Replacements in a minibinder against Cas4

The target is the bacterial CRISPR-associated exonuclease Cas4.

Target sequence: MSSVEIAIRSIQHYLYCPHRWGLLEIDKAWEENIFVTKANLMHKRVHDPKKNYISRGKKVFTSVPIYNDLEPYNLYGMTDCMELHENKNGISINGSKEKYQIVIVEYKPTKPKNQEYREDDLMQVFAQKLCIDFVFGGDCKGVIYYGDVKKRVALPLQEHFQQYDDFLRKTLEEMRDYLEEGEIPPIRKNQKCSGCSMKDLCMPSMKKINDVRNEIEKIERASI

Starting binder sequence: KPDEDLSPADRIRSRILLAQIEAAQDRQAALVAMESGDDIMEARQETFRRIFLLMVQHMDVVS

This is the structural model for those sequences.
């Protein structure tokens, strides 16, 4: 039996705040039969060739759907940007003459203060790397581009591969356990909630998905 | 590059490549909807790689 498919964006959401992830995403999975990823992938057929371009000698693809079918990953998602840099030490794409180094570029509007990247954002790109390397082989690189400071930050994905892979596997196991049991993760000790868009809807004492659904239904009935 | 700026031969090559990309994307969508097994996993990977090669070839024609 294959493990439940996990959207890469959900990993980032979980690492940001597991409780928020539970409130927003577990209920959706229970309503939609938690194995709905096939339908999402079918709607992701589009990689629009008109949006591809060459910039500074590299080929650029935007909004690229990606996946990894291997256990325990079973991941799917989308990149913001995938760059192909001609490189003799790169990989051949389906027997191409030219070899390429693949670089994933993840856009974030705002760079974090006093650090080069957030852990949740790095793990998002690490999961994307696992998908790309699953399909193409090789060792794709990852960068985050911060729109506010217009800066690319390279991520040490291969340098710390085992550490990030161990952490990812543990994270996926935790997420799947919560999904299986219908439990909302507790709010972390020291969670910073300032600026969270969920402040008014956050139910910090909620521990069961059925309790969340009951509260939502009560609110909806009162609004009629 | 606008289609009007392409040579007649390159315009034809572009249209053929776009049709091949569309057909490969349709095949990928069908493969994604199927239950996973070693053969279906391998077919998804091959089709994904083929789509990217076709897109690289298309970029070479229209750039």
């Amino acid at each position: 039996m294959s493990s439940v498919e996990i959207a890469i964006r959900s990993i980032q959401h979980y690492l940001y705040c597991p409780h928020r992830w539970g409130l927003l995403e577990i209920d959706k999975a229970w309503e939609e039969n938690i194995f709905v990823t096939k339908a999402n992938l079918m709607h992701k057929r589009v990689h629009d060739p008109k949006k591809n371009y060459i910039s500074r000698g590299k080929k650029v693809f935007t909004s690229v759907p990606i996946y990894n079918d291997l256990e325990p990953y079973n991941l799917y998602g989308m990149t913001d940007c995938m760059e192909l840099h001609e490189n003799k030490n790169g990989i051949s794409i389906n027997g191409s003459k030219e070899k390429y180094q693949i670089v994933i570029v993840e856009y974030k509007p705002t760079k974090p203060k006093n650090q080069e990247y957030r852990e949740d954002d790095l793990m998002q790109v690490f999961a994307q790397k696992l998908c790309i390397d699953f399909v193409f082989g090789g060792d794709c690189k990852g960068v985050i581009y911060y729109g506010d400071v217009k800066k690319r930050v390279a991520l040490p994905l291969q340098e710390h591969f085992q550490q990030y892979d161990d952490f990812l596997r543990k994270t996926l196991e935790e997420m799947r356990d919560y999904l299986e049991e219908g439990e909302i993760p507790p709010i972390r000790k020291n969670q910073k909630c300032s600026g969270c868009s969920m402040k008014d809807l956050c139910m910090p004492s909620m521990k069961k998905i059925n309790d969340v659904r009951n509260e939502i239904e009560k609110i909806e009935r009162a609004s009629i | 590059k606008p289609d009007e700026d392409l040579s007649p031969a390159d315009r034809i090559r572009s249209r053929i490549l776009l049709a091949q990309i569309e057909a490969a994307q349709d095949r990928q969508a069908a493969l994604v909807a199927m239950e996973s097994g070693d053969d279906i996993m391998e077919a998804r990977q091959e089709t994904f790689r083929r789509i990217f090669l076709l897109m690289v070839q298309h970029m070479d024609v229209v750039s």

All structures and binding effects described here are computed predictions, not measurements.

1. The first parent sequence is the starting binder, whose M55, in helix 2, rests against target H47 and F61. Under M55S, predicted affinity holds steady. Serine keeps both neighbours, while binder V32 picks up target K38 and binder F52 picks up target V46. The long methionine side chain appears dispensable, but the replacement is not carried forward.

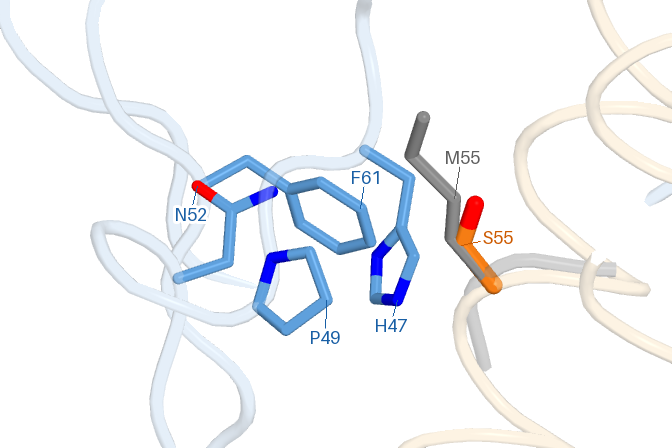
M55S beside target H47, P49, N52 and F61, with the old side chain gray, the new one orange and target residues blue. These views use one predicted model apiece and draw its polar contacts as dashes; a bond that most other predictions lack is treated as absent in the text.

2. Q45Y changes a helix 2 glutamine that hydrogen-bonds through its backbone to target Y67, lies against target F134 and bonds to that residue's backbone. The predicted interface is far worse than that of the parent sequence. The variant cannot be placed reliably on the target, possibly because a rigid ring neither fits the space nor reproduces the amide's hydrogen bond.

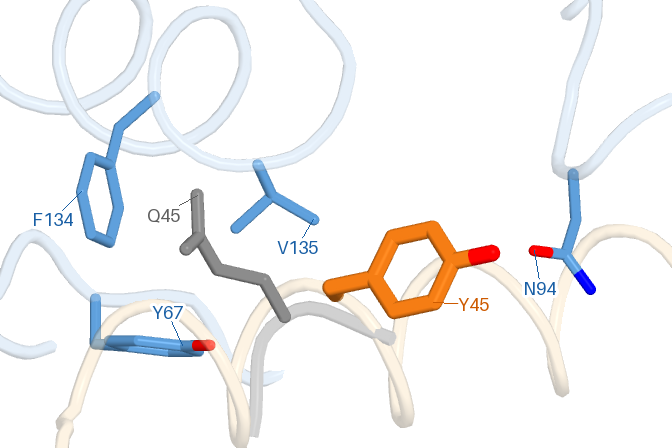
Q45Y laid onto the parent's pose, with target Y67, N94, F134 and V135.

3. Binder R50, in helix 2, only grazes target N94. Introduced into the parent sequence, R50K produces no net change in predicted binding. Lysine keeps both the positive charge and the marginal contact, which probably explains the tie. R50 stays.

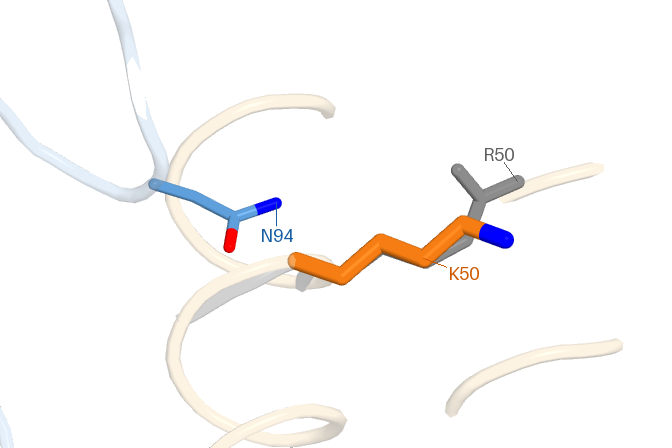
R50K next to target N94.

4. Q45K/F52G replaces both the glutamine at target Y67 and F134 and a helix 2 phenylalanine seated among target F61, V64, M82 and F136. Where these replacements are made, modelled affinity falls. The binder shifts: its K45 keeps only the backbone bond to target Y67, and its G52 just brushes target I93 and F136. Binder L18 and R49 lose contacts, although helix 1 gains others at target M42 and P65. An emptied hydrophobic pocket and a missing amide could each contribute, and the pair does not separate them.

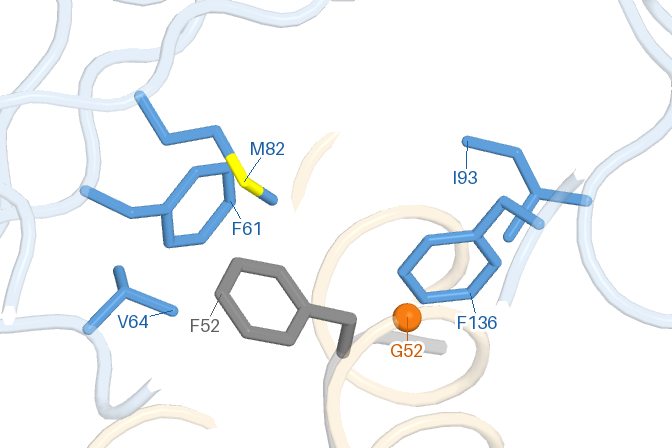
F52G among target F61, V64, M82, I93 and F136.

5. Binder M59, near the end of helix 2, fits among target N52, Y53, K59 and F61. For the M59Y variant, binding is predicted to deteriorate sharply. No dependable bound arrangement emerges. A site that accommodates a flexible aliphatic chain may be too cramped for a broad ring with a polar tip.

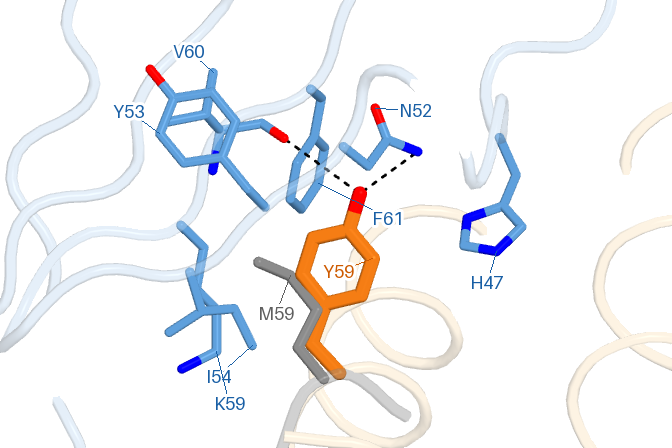
M59Y with nearby target residues, including N52, Y53, K59 and F61.

6. Q45H/S63L alters the glutamine bonded to target Y67 and F134, along with the binder's terminal serine, which lightly touches target I54. This variant is expected to bind far less tightly than the parent sequence, and its position on the target is uncertain. Neither replacement is isolated, but the resemblance to Q45Y suggests that rings suit binder position 45 poorly.

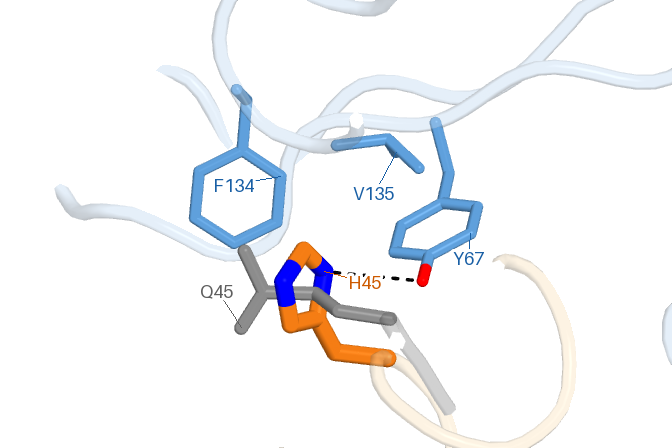
Q45H beside target Y67, F134 and V135.

7. M59S puts a small polar residue where the binder's methionine meets target N52, Y53, K59 and F61. Under this replacement, predicted affinity goes down steeply, and the model finds no convincing complex. Serine probably leaves too much of the site unfilled. Together with M59Y, this points to a need for nonpolar bulk of a particular shape.

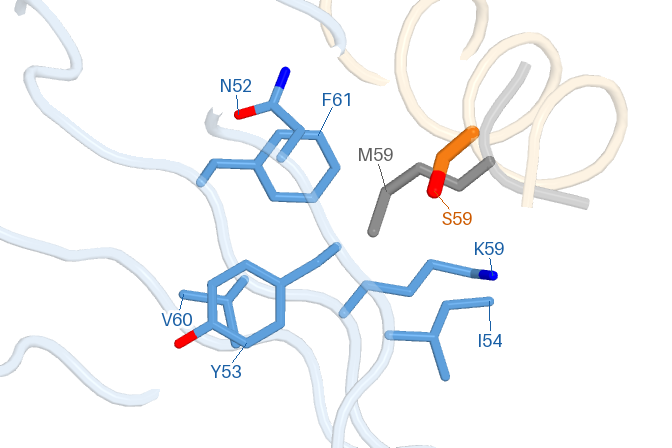
M59S with nearby target residues, including N52, Y53, K59 and F61.

8. H58V changes a helix 2 histidine that has no lasting contact with the target. The modelled interface is about equal to that of the parent sequence. Valine finds no partner either, the likely reason it matters so little. Elsewhere, target K38 meets binder V32 and comes close to the similarly charged binder R44. The starting binder remains the parent sequence.

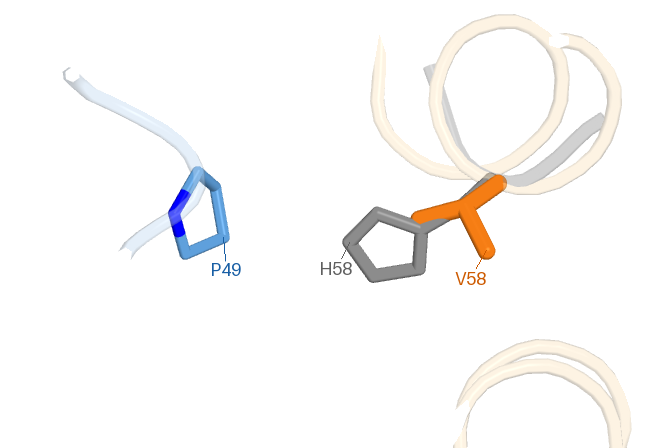
H58V shown with target P49.

9. V56I/M59L changes two residues a turn apart in helix 2: V56 touches target K59 alone, and M59 touches target N52, Y53, K59 and F61. Introduced together, they produce a gain in predicted binding. Binder L59 keeps methionine's partners, while I56 extends to target L84, I93 and Y100 as well as K59. Binder L18 also gains target K50, and binder M55 gains target P49. Isoleucine's extra carbon plausibly fills a hydrophobic gap, though either replacement could be responsible. This variant becomes the parent sequence.

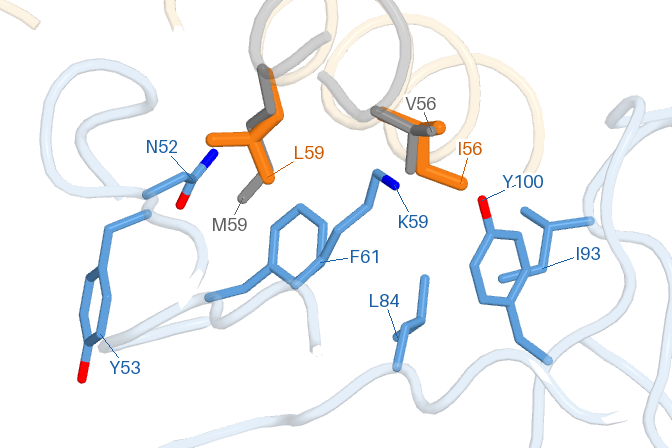
V56I/M59L among target N52, Y53, K59, F61, L84, I93 and Y100.

10. Binder D60, at the end of helix 2, forms a salt bridge with target K59. Where D60T is made, computed affinity drops heavily, and no trustworthy placement remains. Neutral threonine cannot supply the charge pair, which may secure this end of the helix and hold the lysine against binder I56 and L59.

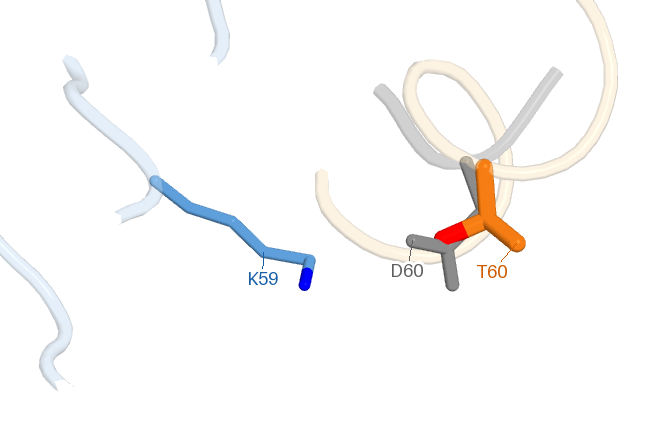
D60T next to target K59.

11. Binder F48, midway along helix 2, lies against target P65, Y67, V135 and F136. For the F48H variant, predicted binding persists essentially unchanged. Histidine keeps the last three contacts and hydrogen-bonds to the backbone of target P65. Binder Q25 gains a bond to the backbone of target H47, while binder L18 leaves target K50. The new polar contacts may offset a less hydrophobic ring. The parent sequence keeps F48.

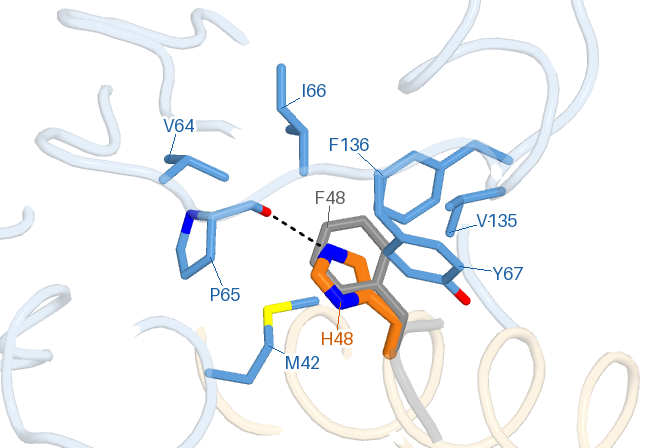
F48H with surrounding target residues, including P65, Y67, V135 and F136.

12. M41Y/L53I replaces two helix 2 residues, M41 against target D69 and F134, and L53 against target N94 and S96. The variant is predicted to bind less tightly than the parent sequence. Both positions keep their partners and the tyrosine adds target L70, but binder R49 no longer rests on target V135. These small differences do not clearly explain the loss or assign it to either replacement.

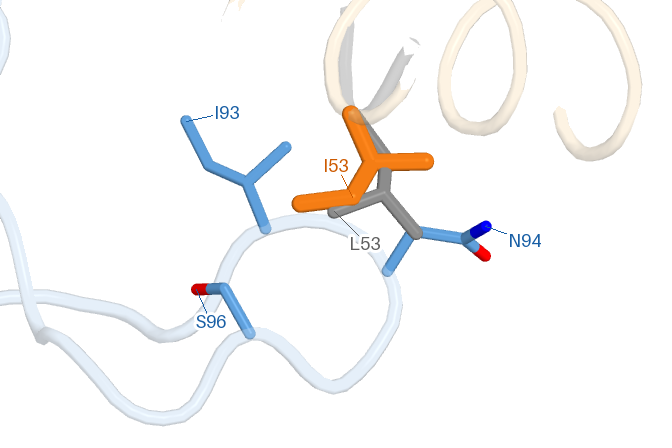
L53I beside target I93, N94 and S96.

13. Binder D26, in helix 1, makes a salt bridge with target R45. Under D26P, modelled affinity goes down. Proline has no stable partner and the binder moves: its L18 and I21 release the target's P49 and K50 patch, its I16 takes over at P49, and its Q20 meets target V46 and the H47 backbone. Both the lost charge and proline's tendency to disrupt a helix are plausible causes.

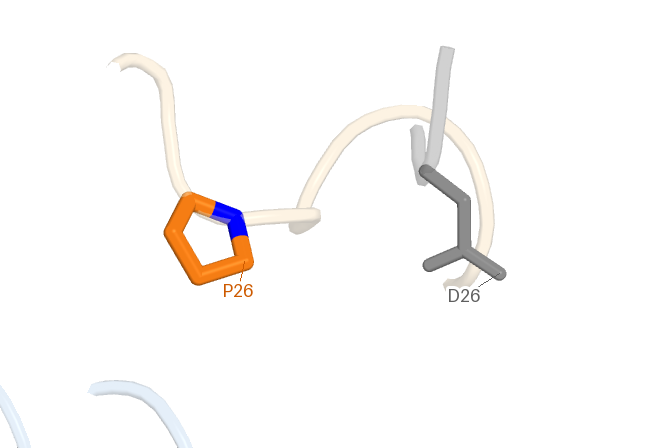
D26P, with the parent binder laid onto the variant's pose.

14. D26W/L59E replaces the aspartate paired with target R45 and the leucine lodged among target N52, Y53, K59 and F61. The computed interface is much worse than that of the parent sequence, with no credible binding geometry. The pair removes a salt bridge and puts a charge where nonpolar packing seems preferred, and either might account for the result.

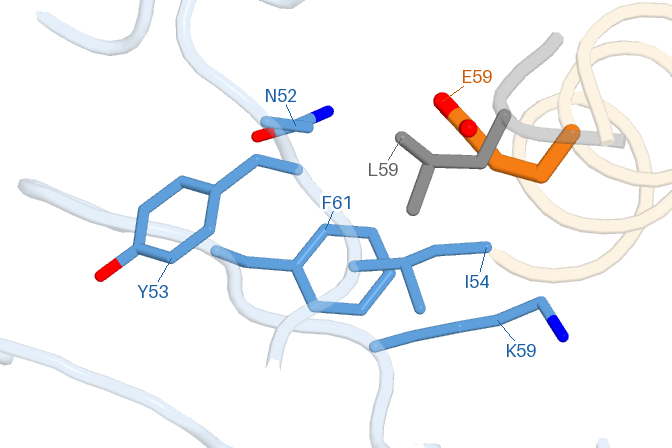
L59E laid onto the parent's pose, with target N52, Y53, I54, K59 and F61.

15. Binder S36 sits in the loop between the helices and makes no consistent target contact. Introduced into the parent sequence, S36L produces a gain in predicted binding. Leucine reaches target D69, which binder M41 and R44 also engage. The longer side chain probably helps by extending the packed surface at this edge of the interface. S36L joins the parent sequence.

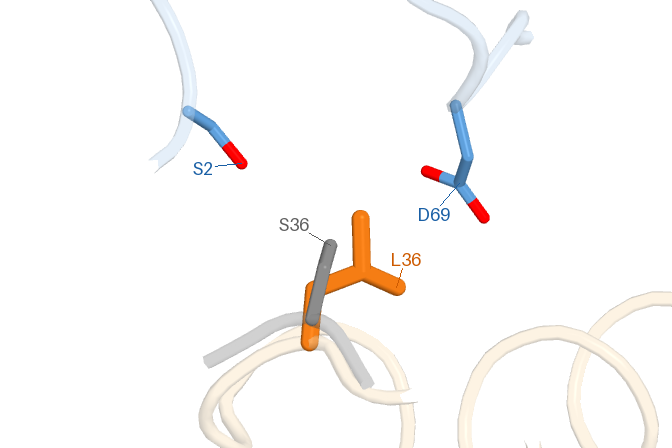
S36L with target S2 and D69.

16. The binder's terminal S63 now rests on target I54. Where S63M is made, predicted affinity is preserved. Methionine touches the same residue and nothing more, perhaps because a mobile chain end does little to bury a larger side chain. S63 is retained.

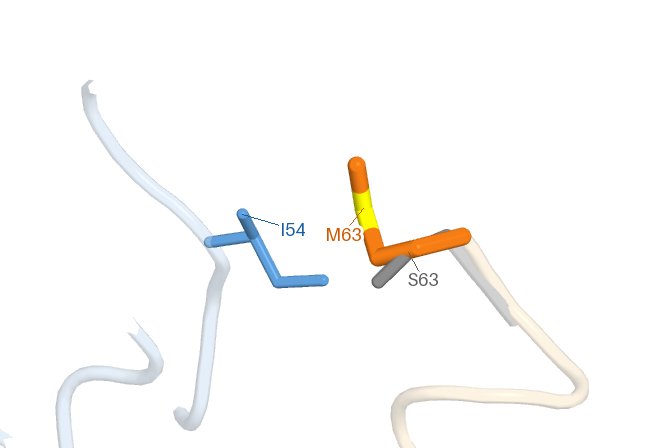
S63M next to target I54.

17. Binder L59 still contacts target N52, Y53, K59 and F61. For the L59Y variant, modelled binding deteriorates greatly. Tyrosine keeps only target K59 and F61, and binder L18 and I21 come away from the target's P49 and K50 patch. New contacts appear from binder Q25 to the backbone of target K44 and from binder M55 to target V46, evidently without compensating. As with M59Y, the ring seems to fit poorly, here disturbing helix 1 as well.

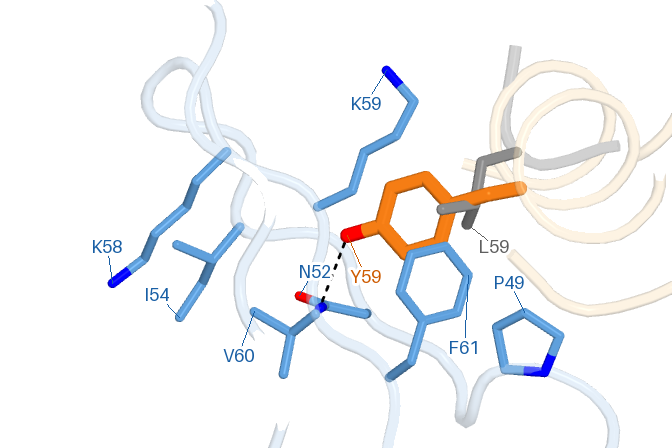
L59Y with nearby target residues, including P49, N52, K59 and F61.

18. V32F changes a helix 1 valine that touches target K38, A39 and M42. The variant is expected to bind more tightly than the parent sequence. Phenylalanine keeps those contacts and adds target Y67. The larger ring probably helps by spanning the space between the target's helix and the aromatic side chain on its strand. V32F is carried forward.

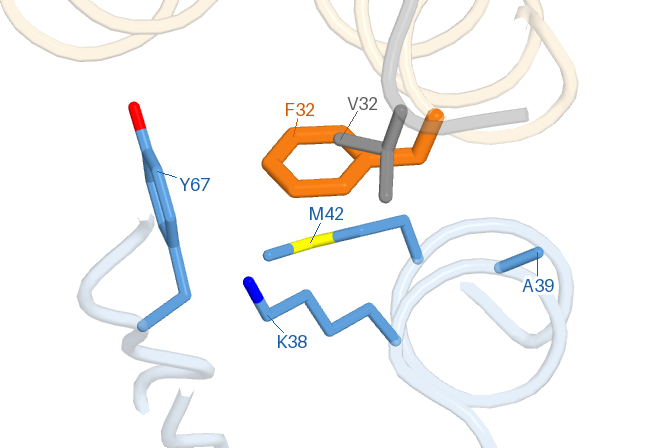
V32F among target K38, A39, M42 and Y67.

The best design in the series is V32F/S36L/V56I/M59L. It is predicted to bind far better than the starting binder, and its interface is modelled with confidence.

Final binder sequence: KPDEDLSPADRIRSRILLAQIEAAQDRQAALFAMELGDDIMEARQETFRRIFLLMIQHLDVVS

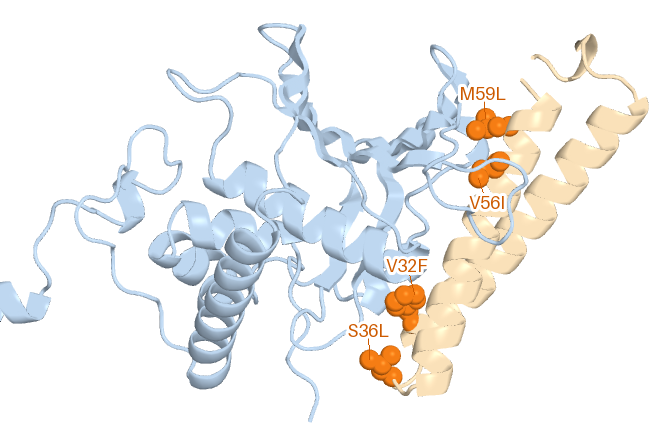
The whole final complex, with the target pale blue, the binder pale orange and the V32F/S36L/V56I/M59L side chains as orange spheres.

The predictions favor a binder whose helix 2 lays nonpolar side chains across the target's strands and its F134 to F136 patch. On the binder, that means a ring at 48 (phenylalanine or histidine), probably a large hydrophobe at 52, and medium aliphatic residues at 56 and 59, where isoleucine with leucine is the best pair tried. Polar anchors appear to matter too: binder Q45 bonded to the backbone of target F134, binder D60 paired with target K59 and, less certainly, binder D26 paired with target R45. Added bulk improves predicted binding at binder 32, where phenylalanine reaches target Y67, and at 36, where leucine reaches target D69. Binder positions 50, 55, 58 and 63 each tolerate the one replacement tried there alone.

The predictions argue most strongly against tyrosine or serine at binder 59, a ring at 45 and loss of the acid at 60, and they also disfavor proline at 26. Q45K/F52G, M41Y/L53I and especially D26W/L59E are best avoided as pairs, although their separate effects remain unresolved.